# A nanobody against a DUF5675 domain-containing protein

The nanobody covered a patch of strands and loops on its target, a DUF5675 domain-containing protein, where a tryptophan and several tyrosines lay among charged and polar side chains. All structures were generated computationally, and all binding effects were predicted from them rather than measured.

Target sequence: MNVLLQRTYYKEGTNSALFYNGQFLGFAIELPWLNNERNVSCIPEGEYELKARYSVKFKHHLHLTNVEERSLILLHPANNAKRELRGCIAPVTKLTGIGKGAYSKPLFQKLVSLCYQAFDRNENVLLTIKY

Starting nanobody: QVQLVESGGGLVQPGGSLRLSCAASGIVIGGRPPGWYRQAPGKQRELVARSYSSGDEDYADSVKGRFTISRDNDKSTVYLQMNSLKPEDTAVYYCNINAFVAETGRFRSSWGQGTQVTVSS

Structure prediction before any mutation:
Amino acid sequence: MNVLLQRTYYKEGTNSALFYNGQFLGFAIELPWLNNERNVSCIPEGEYELKARYSVKFKHHLHLTNVEERSLILLHPANNAKRELRGCIAPVTKLTGIGKGAYSKPLFQKLVSLCYQAFDRNENVLLTIKY
Amino acid sequence: QVQLVESGGGLVQPGGSLRLSCAASGIVIGGRPPGWYRQAPGKQRELVARSYSSGDEDYADSVKGRFTISRDNDKSTVYLQMNSLKPEDTAVYYCNINAFVAETGRFRSSWGQGTQVTVSS
Repeated sequence: MNVLLQRTYYKEGTNSALFYNGQFLGFAIELPWLNNERNVSCIPEGEYELKARYSVKFKHHLHLTNVEERSLILLHPANNAKRELRGCIAPVTKLTGIGKGAYSKPLFQKLVSLCYQAFDRNENVLLTIKY
Repeated sequence: QVQLVESGGGLVQPGGSLRLSCAASGIVIGGRPPGWYRQAPGKQRELVARSYSSGDEDYADSVKGRFTISRDNDKSTVYLQMNSLKPEDTAVYYCNINAFVAETGRFRSSWGQGTQVTVSS
């Protein structure tokens, strides 16, 4: 299973189109690229394996593995990257501005459902991040 | 193999100008935001300027109005025009561009060797 995050870099944030196996799902928001600096930058482009994770805060969600120089990089709901993200990625149903979106939770839940069905089939999920 | 070569530094008097260049080989800048950083002795490396494909630019407050970042994607080159130079601008200047690392499948920040700028009467 392949998830694609196709980025556009802006000064105030990073906006992406989100695809599942070539099908458009919606968008995502991230922090601006600030040289992978912890807490203020989005993560490097590349391929990441996604894994299932549970926490009380986010319930069932997704964790990116092997993110260089970063820890606990997740996909989770958020509508404002600068306010709510420290390197994580938030799916959003629509973009409302640079690093800002709306209805993050519905798209996030749809992505979790698709990924968890793939995990149940013993399929790996690869997230590709590129511009 | 990714290589970044900064050039254009030197010794200038206060009020003078320099144009720095960062020639990149083995990478494509594309829509990625390249930047210039500087490091004075005993200080941490700081952002000087960053360029976005949107046309937006970031500058450190201390250089606004005096420095201009630009880029030529066809030549894989990033420039820094420095005008009205002050002794406080004395530092080693580095460019930073994301480079693809085939072994990891990742784009990572790459640094050049730097170019020395000294502003002194």

Residues were numbered sequentially along each chain, not by an antibody scheme. In the starting model, the binder's CDR1 met target Y9, W33, E45 and Y131, CDR2 lay against target Y10, K11 and L34, and CDR3 reached target W33 and E45. Each candidate carried one substitution and was compared with the reference, the best design up to that point.

## CDR1 and CDR2 at the target's tyrosines

G31F, in CDR1, was predicted to be very harmful. The glycine had only grazed target Y9 and Y131, and with phenylalanine the nanobody could not be placed reliably. The loop may need glycine's small size or its backbone freedom.

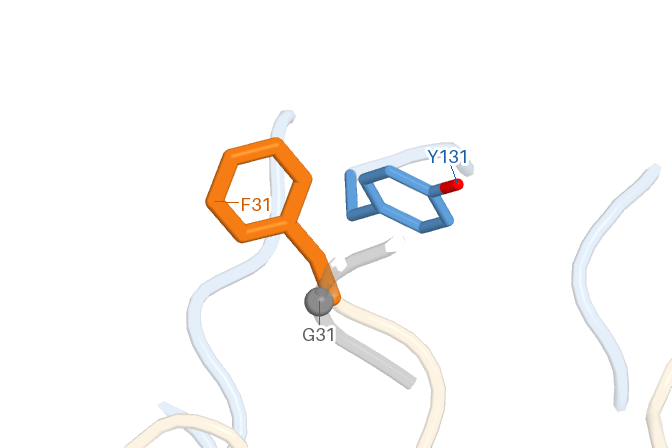
G31F beside target Y131, with the old residue in gray, the new side chain in orange and the target in blue. In every panel, a dashed line is a polar contact in that particular model; the text goes by what most predictions agree on, which may be fewer bonds.

Y52D, in CDR2, underperformed badly in silico. The tyrosine had rested against target Y10 and K11, whereas the aspartate candidate gave no trustworthy complex. A short carboxylate probably could not replace the broad surface of the ring.

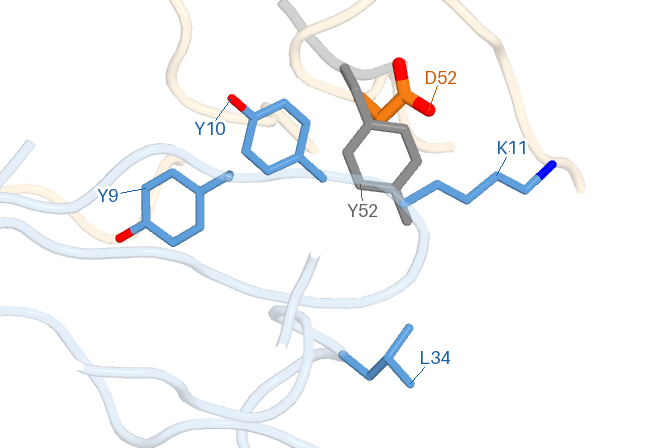
Y52D with target Y9, Y10, K11 and L34.

Back in CDR1, the predicted effect of G31R was strongly negative. Glycine's light contact with target Y9 and Y131 again gave way to an uncertain binding mode. Since a flexible, charged side chain fared like an aromatic one, losing glycine itself seemed the likelier problem.

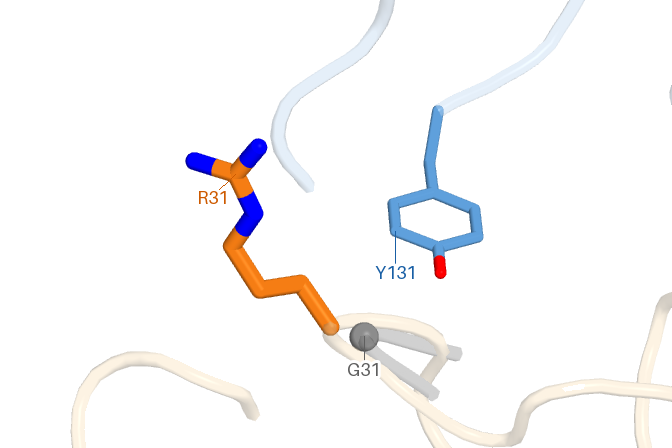
G31R near target Y131.

## Around target W33, K11 and N35

N98L, in CDR3, was predicted to bind much more tightly. Both residues lay against target W33, but leucine offered the indole a nonpolar surface, plausibly avoiding the cost of burying an amide. Binder R50 also moved from target L34 to W33, while binder Y52 gained contact with target Y9 and a hydrogen bond to the target W33 backbone. This candidate became the reference.

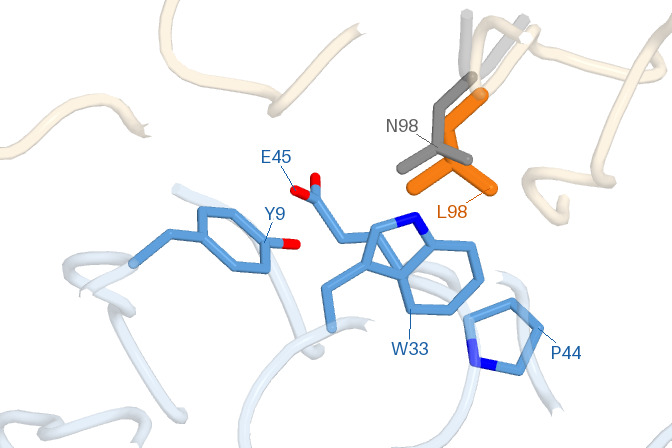
N98L among target Y9, W33, P44 and E45.

D58T, in CDR2, underperformed the new reference in silico. Aspartate had formed a salt bridge with target K11, which the neutral threonine scarcely reached. Hydrogen bonds from binder S54 and D56 to the target backbone also disappeared, suggesting that the charge pair helped position the loop.

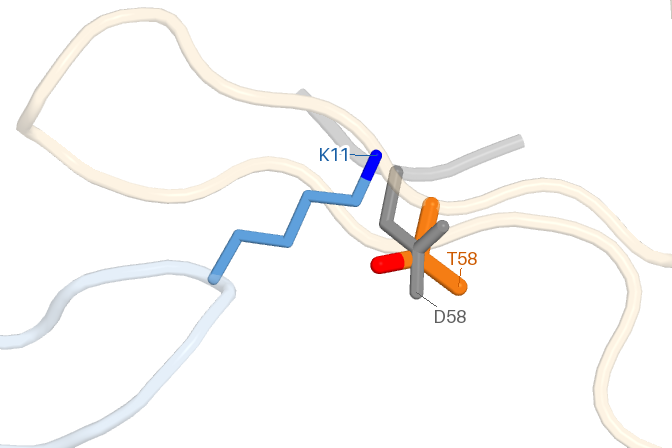
D58T next to target K11.

P33D, in CDR1, was predicted to be severely damaging. Proline had nestled against target Y9 and W33, and no dependable complex emerged with aspartate. Those aromatic rings likely suited a compact, nonpolar partner, and proline may also have stiffened the loop.

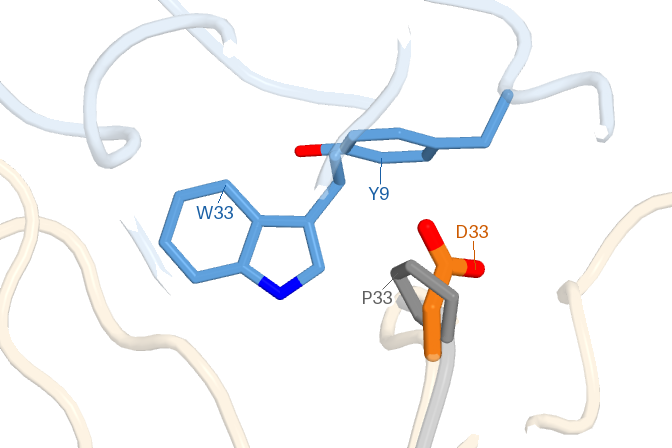
P33D laid onto the reference pose, with target Y9 and W33.

For N96Y, in CDR3, the predicted effect was large and negative. Asparagine had hydrogen-bonded to target N35, whereas tyrosine simply leaned on it. Binder Y37 picked up a hydrogen bond to that residue, but binder R32, R50 and Y52 lost packing against target E45, W33 and Y9, respectively. Accommodating the larger ring apparently disturbed the wider interface.

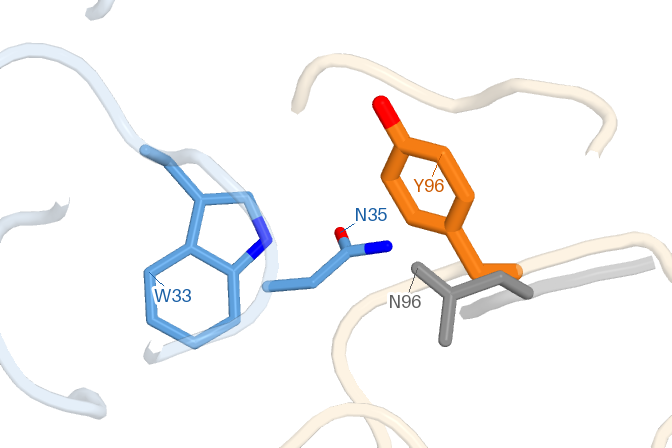
N96Y with target W33 and N35.

## Along target Y9 to K11 and Y131

S53M, in CDR2, was predicted to bind far more weakly. Serine's hydrogen bond to the backbone of target Y9 was exchanged for methionine contact with target Y131. Neighboring binder Y52 also lost its hold on target Y9 and W33. A small hydroxyl group seemed better suited to this close approach to the strand.

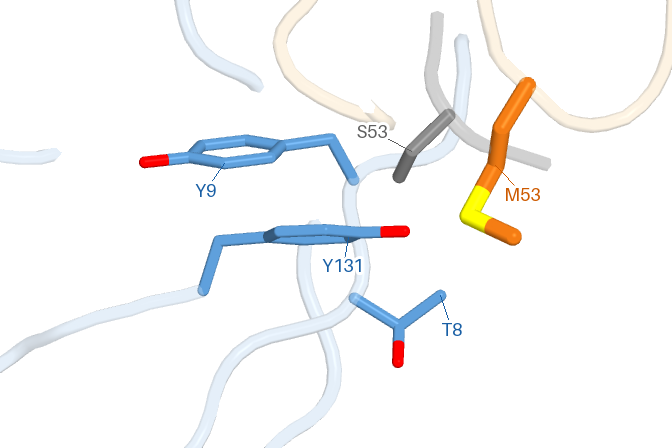
S53M beside target T8, Y9 and Y131.

G31Y, in CDR1, underperformed by a wide margin in silico. Tyrosine settled against target Y131, which glycine had only brushed, so the contacts alone did not explain the result. Together with G31F and G31R, it pointed to a need for glycine's size or flexibility.

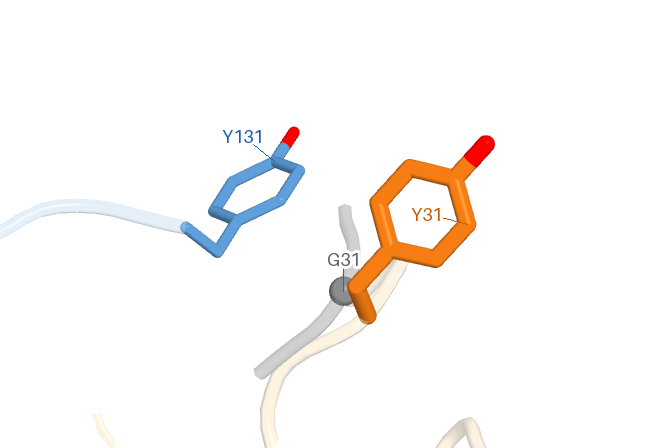
G31Y with target Y131.

The CDR2 substitution D56S was predicted to be highly damaging. Aspartate had lain against target K11 and hydrogen-bonded to its backbone, while serine hardly met it. Binder S54 also lost its hydrogen bonds to target Y9, so the shorter, uncharged residue may have loosened this stretch of the loop.

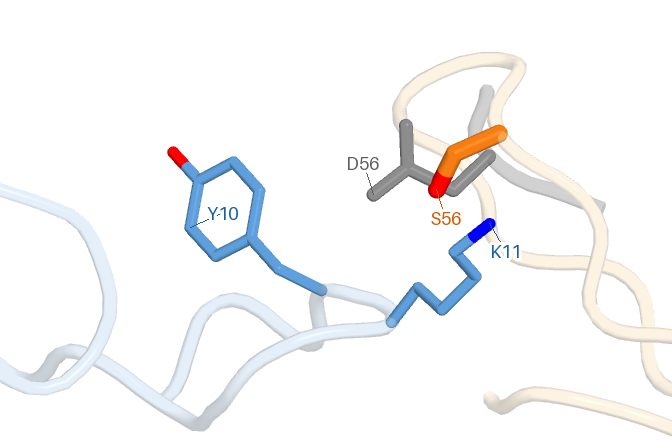
D56S alongside target Y10 and K11.

## Around target E45

R32S, in CDR1, was predicted to be harmful. Arginine had formed a salt bridge with target E45 and rested on target Y131, whereas serine contacted target Y9 and W33. A new hydrogen bond from the binder G31 backbone to target E45 apparently did not make up for the missing charge pair and reach.

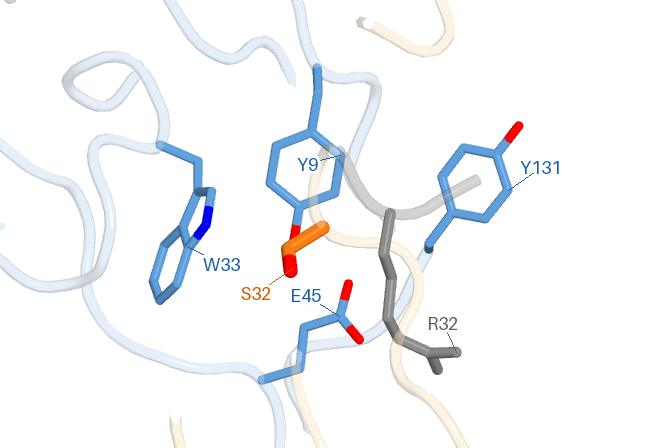
R32S among target Y9, W33, E45 and Y131.

F107Y, in CDR3, outperformed the reference in silico. Tyrosine kept phenylalanine's packing and backbone hydrogen bond with target E45, and binder R106 lost packing against target N66. These contacts did not account for the gain, although a hydroxyl might suit such polar surroundings. The reference now carried N98L/F107Y.

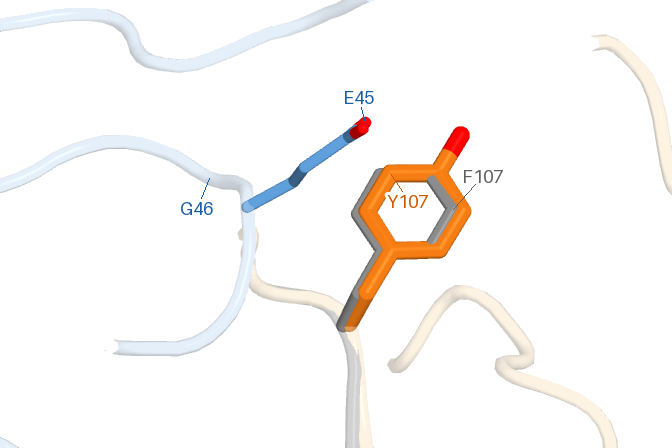
F107Y beside target E45 and G46.

At the same position, Y107K had a strongly negative predicted effect. The nanobody shifted on the target, and lysine lay against target E68, giving up both the packing and the backbone bond with target E45. Although a positive charge might seem a match for glutamate, an aromatic ring probably did more to seat this segment.

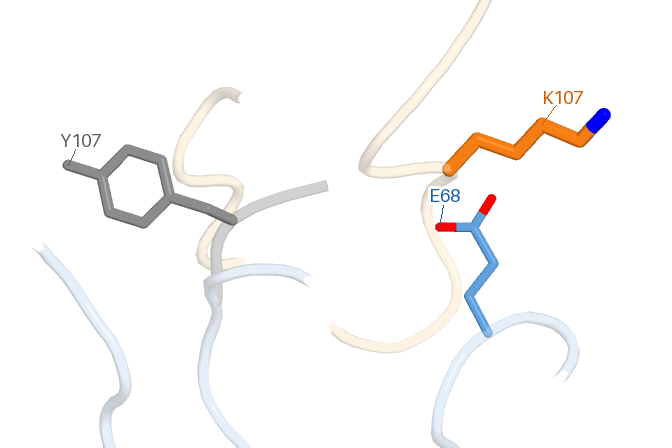
Y107K with target E68, the earlier binder laid onto the new pose.

## The aromatic surface of target Y9, Y10 and W33

R50M, in CDR2, was predicted to be tolerated, with essentially no change. Methionine contacted target W33 as arginine had, and binder S53 gained packing against target Y9. A long side chain thus appeared to matter more than its charge. The reference kept R50.

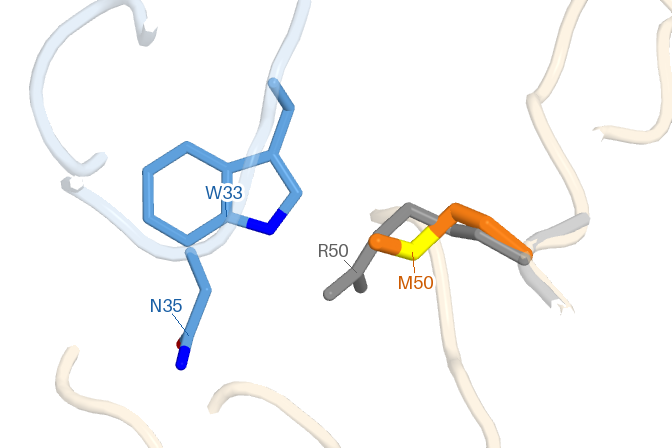
R50M near target W33 and N35.

With R32T, in CDR1, the nanobody was predicted to bind much more weakly. Threonine touched target Y9, W33 and E45, but lacked arginine's salt bridge and its contact with target Y131. As with R32S, binder Y52 lost its hydrogen bond to target W33. Both results suggested that local packing was a poor replacement for a long, positive side chain.

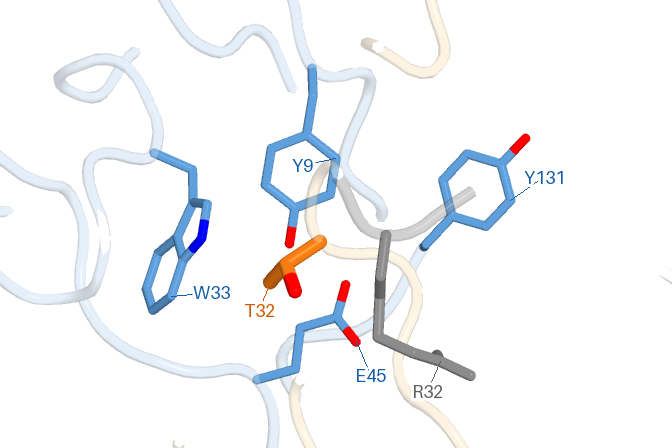
R32T with target Y9, W33, E45 and Y131.

P33F, next along CDR1, underperformed severely in silico. Proline's fit against target Y9 and W33 gave way to a complex that could not be modelled with confidence. Nonpolar character alone seemed insufficient here.

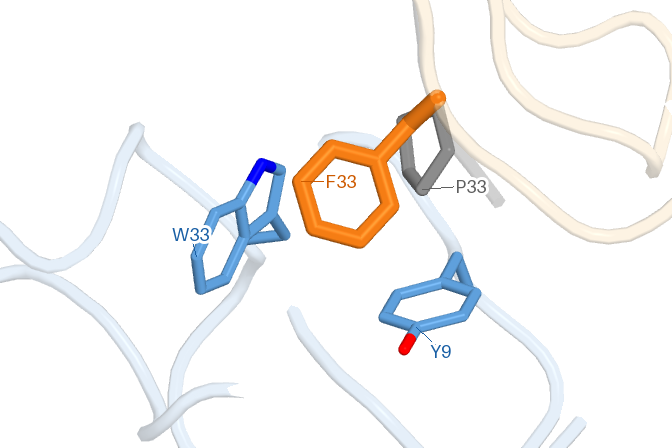
P33F superimposed on the reference pose, beside target Y9 and W33.

P33W was predicted to be very harmful. Where proline had met target Y9 and W33, tryptophan yielded no reliable arrangement to inspect. With an acid and two aromatics all disfavored, proline's compact shape or constrained backbone was the most plausible requirement.

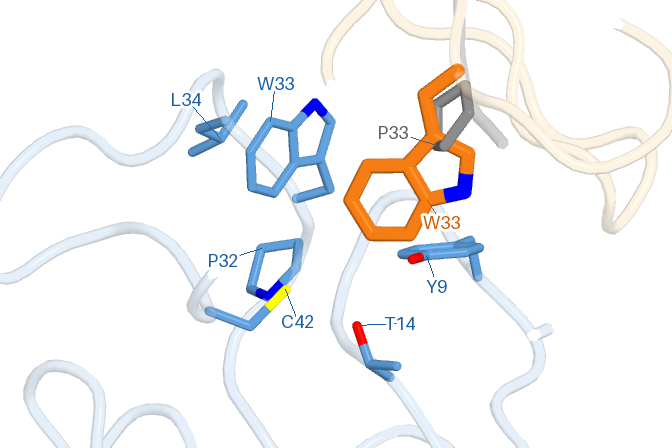
P33W laid onto the reference pose, with target Y9, T14, P32, W33, L34 and C42.

S54E, in CDR2, was predicted to be advantageous. Serine had hydrogen-bonded to the backbone of target Y9 and rested against target Y10. Glutamate gave up the former bonds, but kept the packing and added a hydrogen bond to target Y10. Binder S53 and D56 gained packing against target Y9 and Y10, respectively, so the longer side chain may have let CDR2 settle more closely along the strand. The substitution was kept.

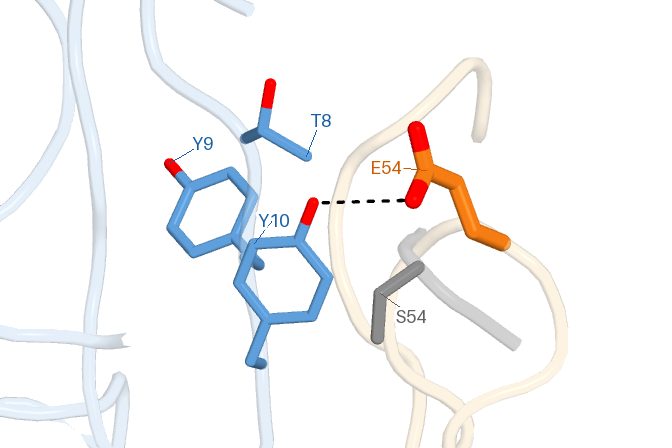
S54E alongside target T8, Y9 and Y10.

## The interface as a whole

The best design carried S54E/N98L/F107Y. It far outperformed the starting nanobody in silico, and its interface was modelled with confidence.

Final nanobody: QVQLVESGGGLVQPGGSLRLSCAASGIVIGGRPPGWYRQAPGKQRELVARSYSEGDEDYADSVKGRFTISRDNDKSTVYLQMNSLKPEDTAVYYCNILAFVAETGRYRSSWGQGTQVTVSS

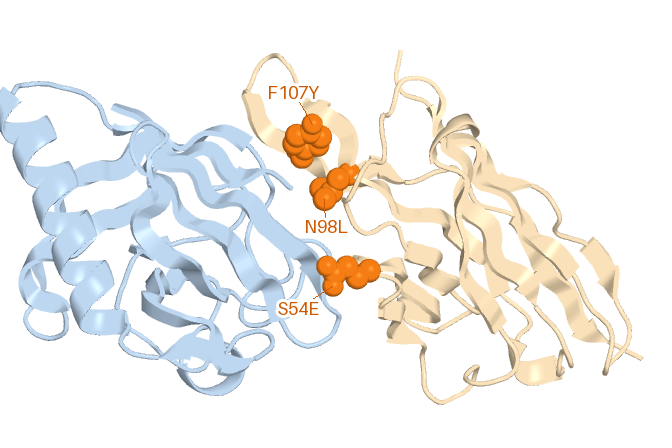
The final complex, with the target in pale blue, the binder in pale orange and the side chains changed by S54E/N98L/F107Y as orange spheres.

At target W33, the predictions favored nonpolar packing, with leucine at binder position 98, the largest single gain, and proline at 33. Binder position 50 accepted either arginine or methionine. Around target E45, they favored arginine at binder position 32 for the salt bridge and an aromatic ring at 107, preferably tyrosine. Binder G105, R106, R108 and S109 added polar contacts in the final model, but were never varied.

Along target Y9 to K11, the preferred CDR2 combined an aromatic Y52, a small hydrogen-bonding S53 and the acidic residues E54, D56 and D58. Facing target N35, the predictions favored binder N96 and its hydrogen bond.

They argued against adding bulk at binder positions 31, 53 and 96, replacing binder P33, removing the rings at 52 and 107, or exchanging the charged residues at 32, 56 and 58 for small neutral ones. Several disfavored candidates made new contacts while losing established ones, so each substitution had to be judged across the whole interface.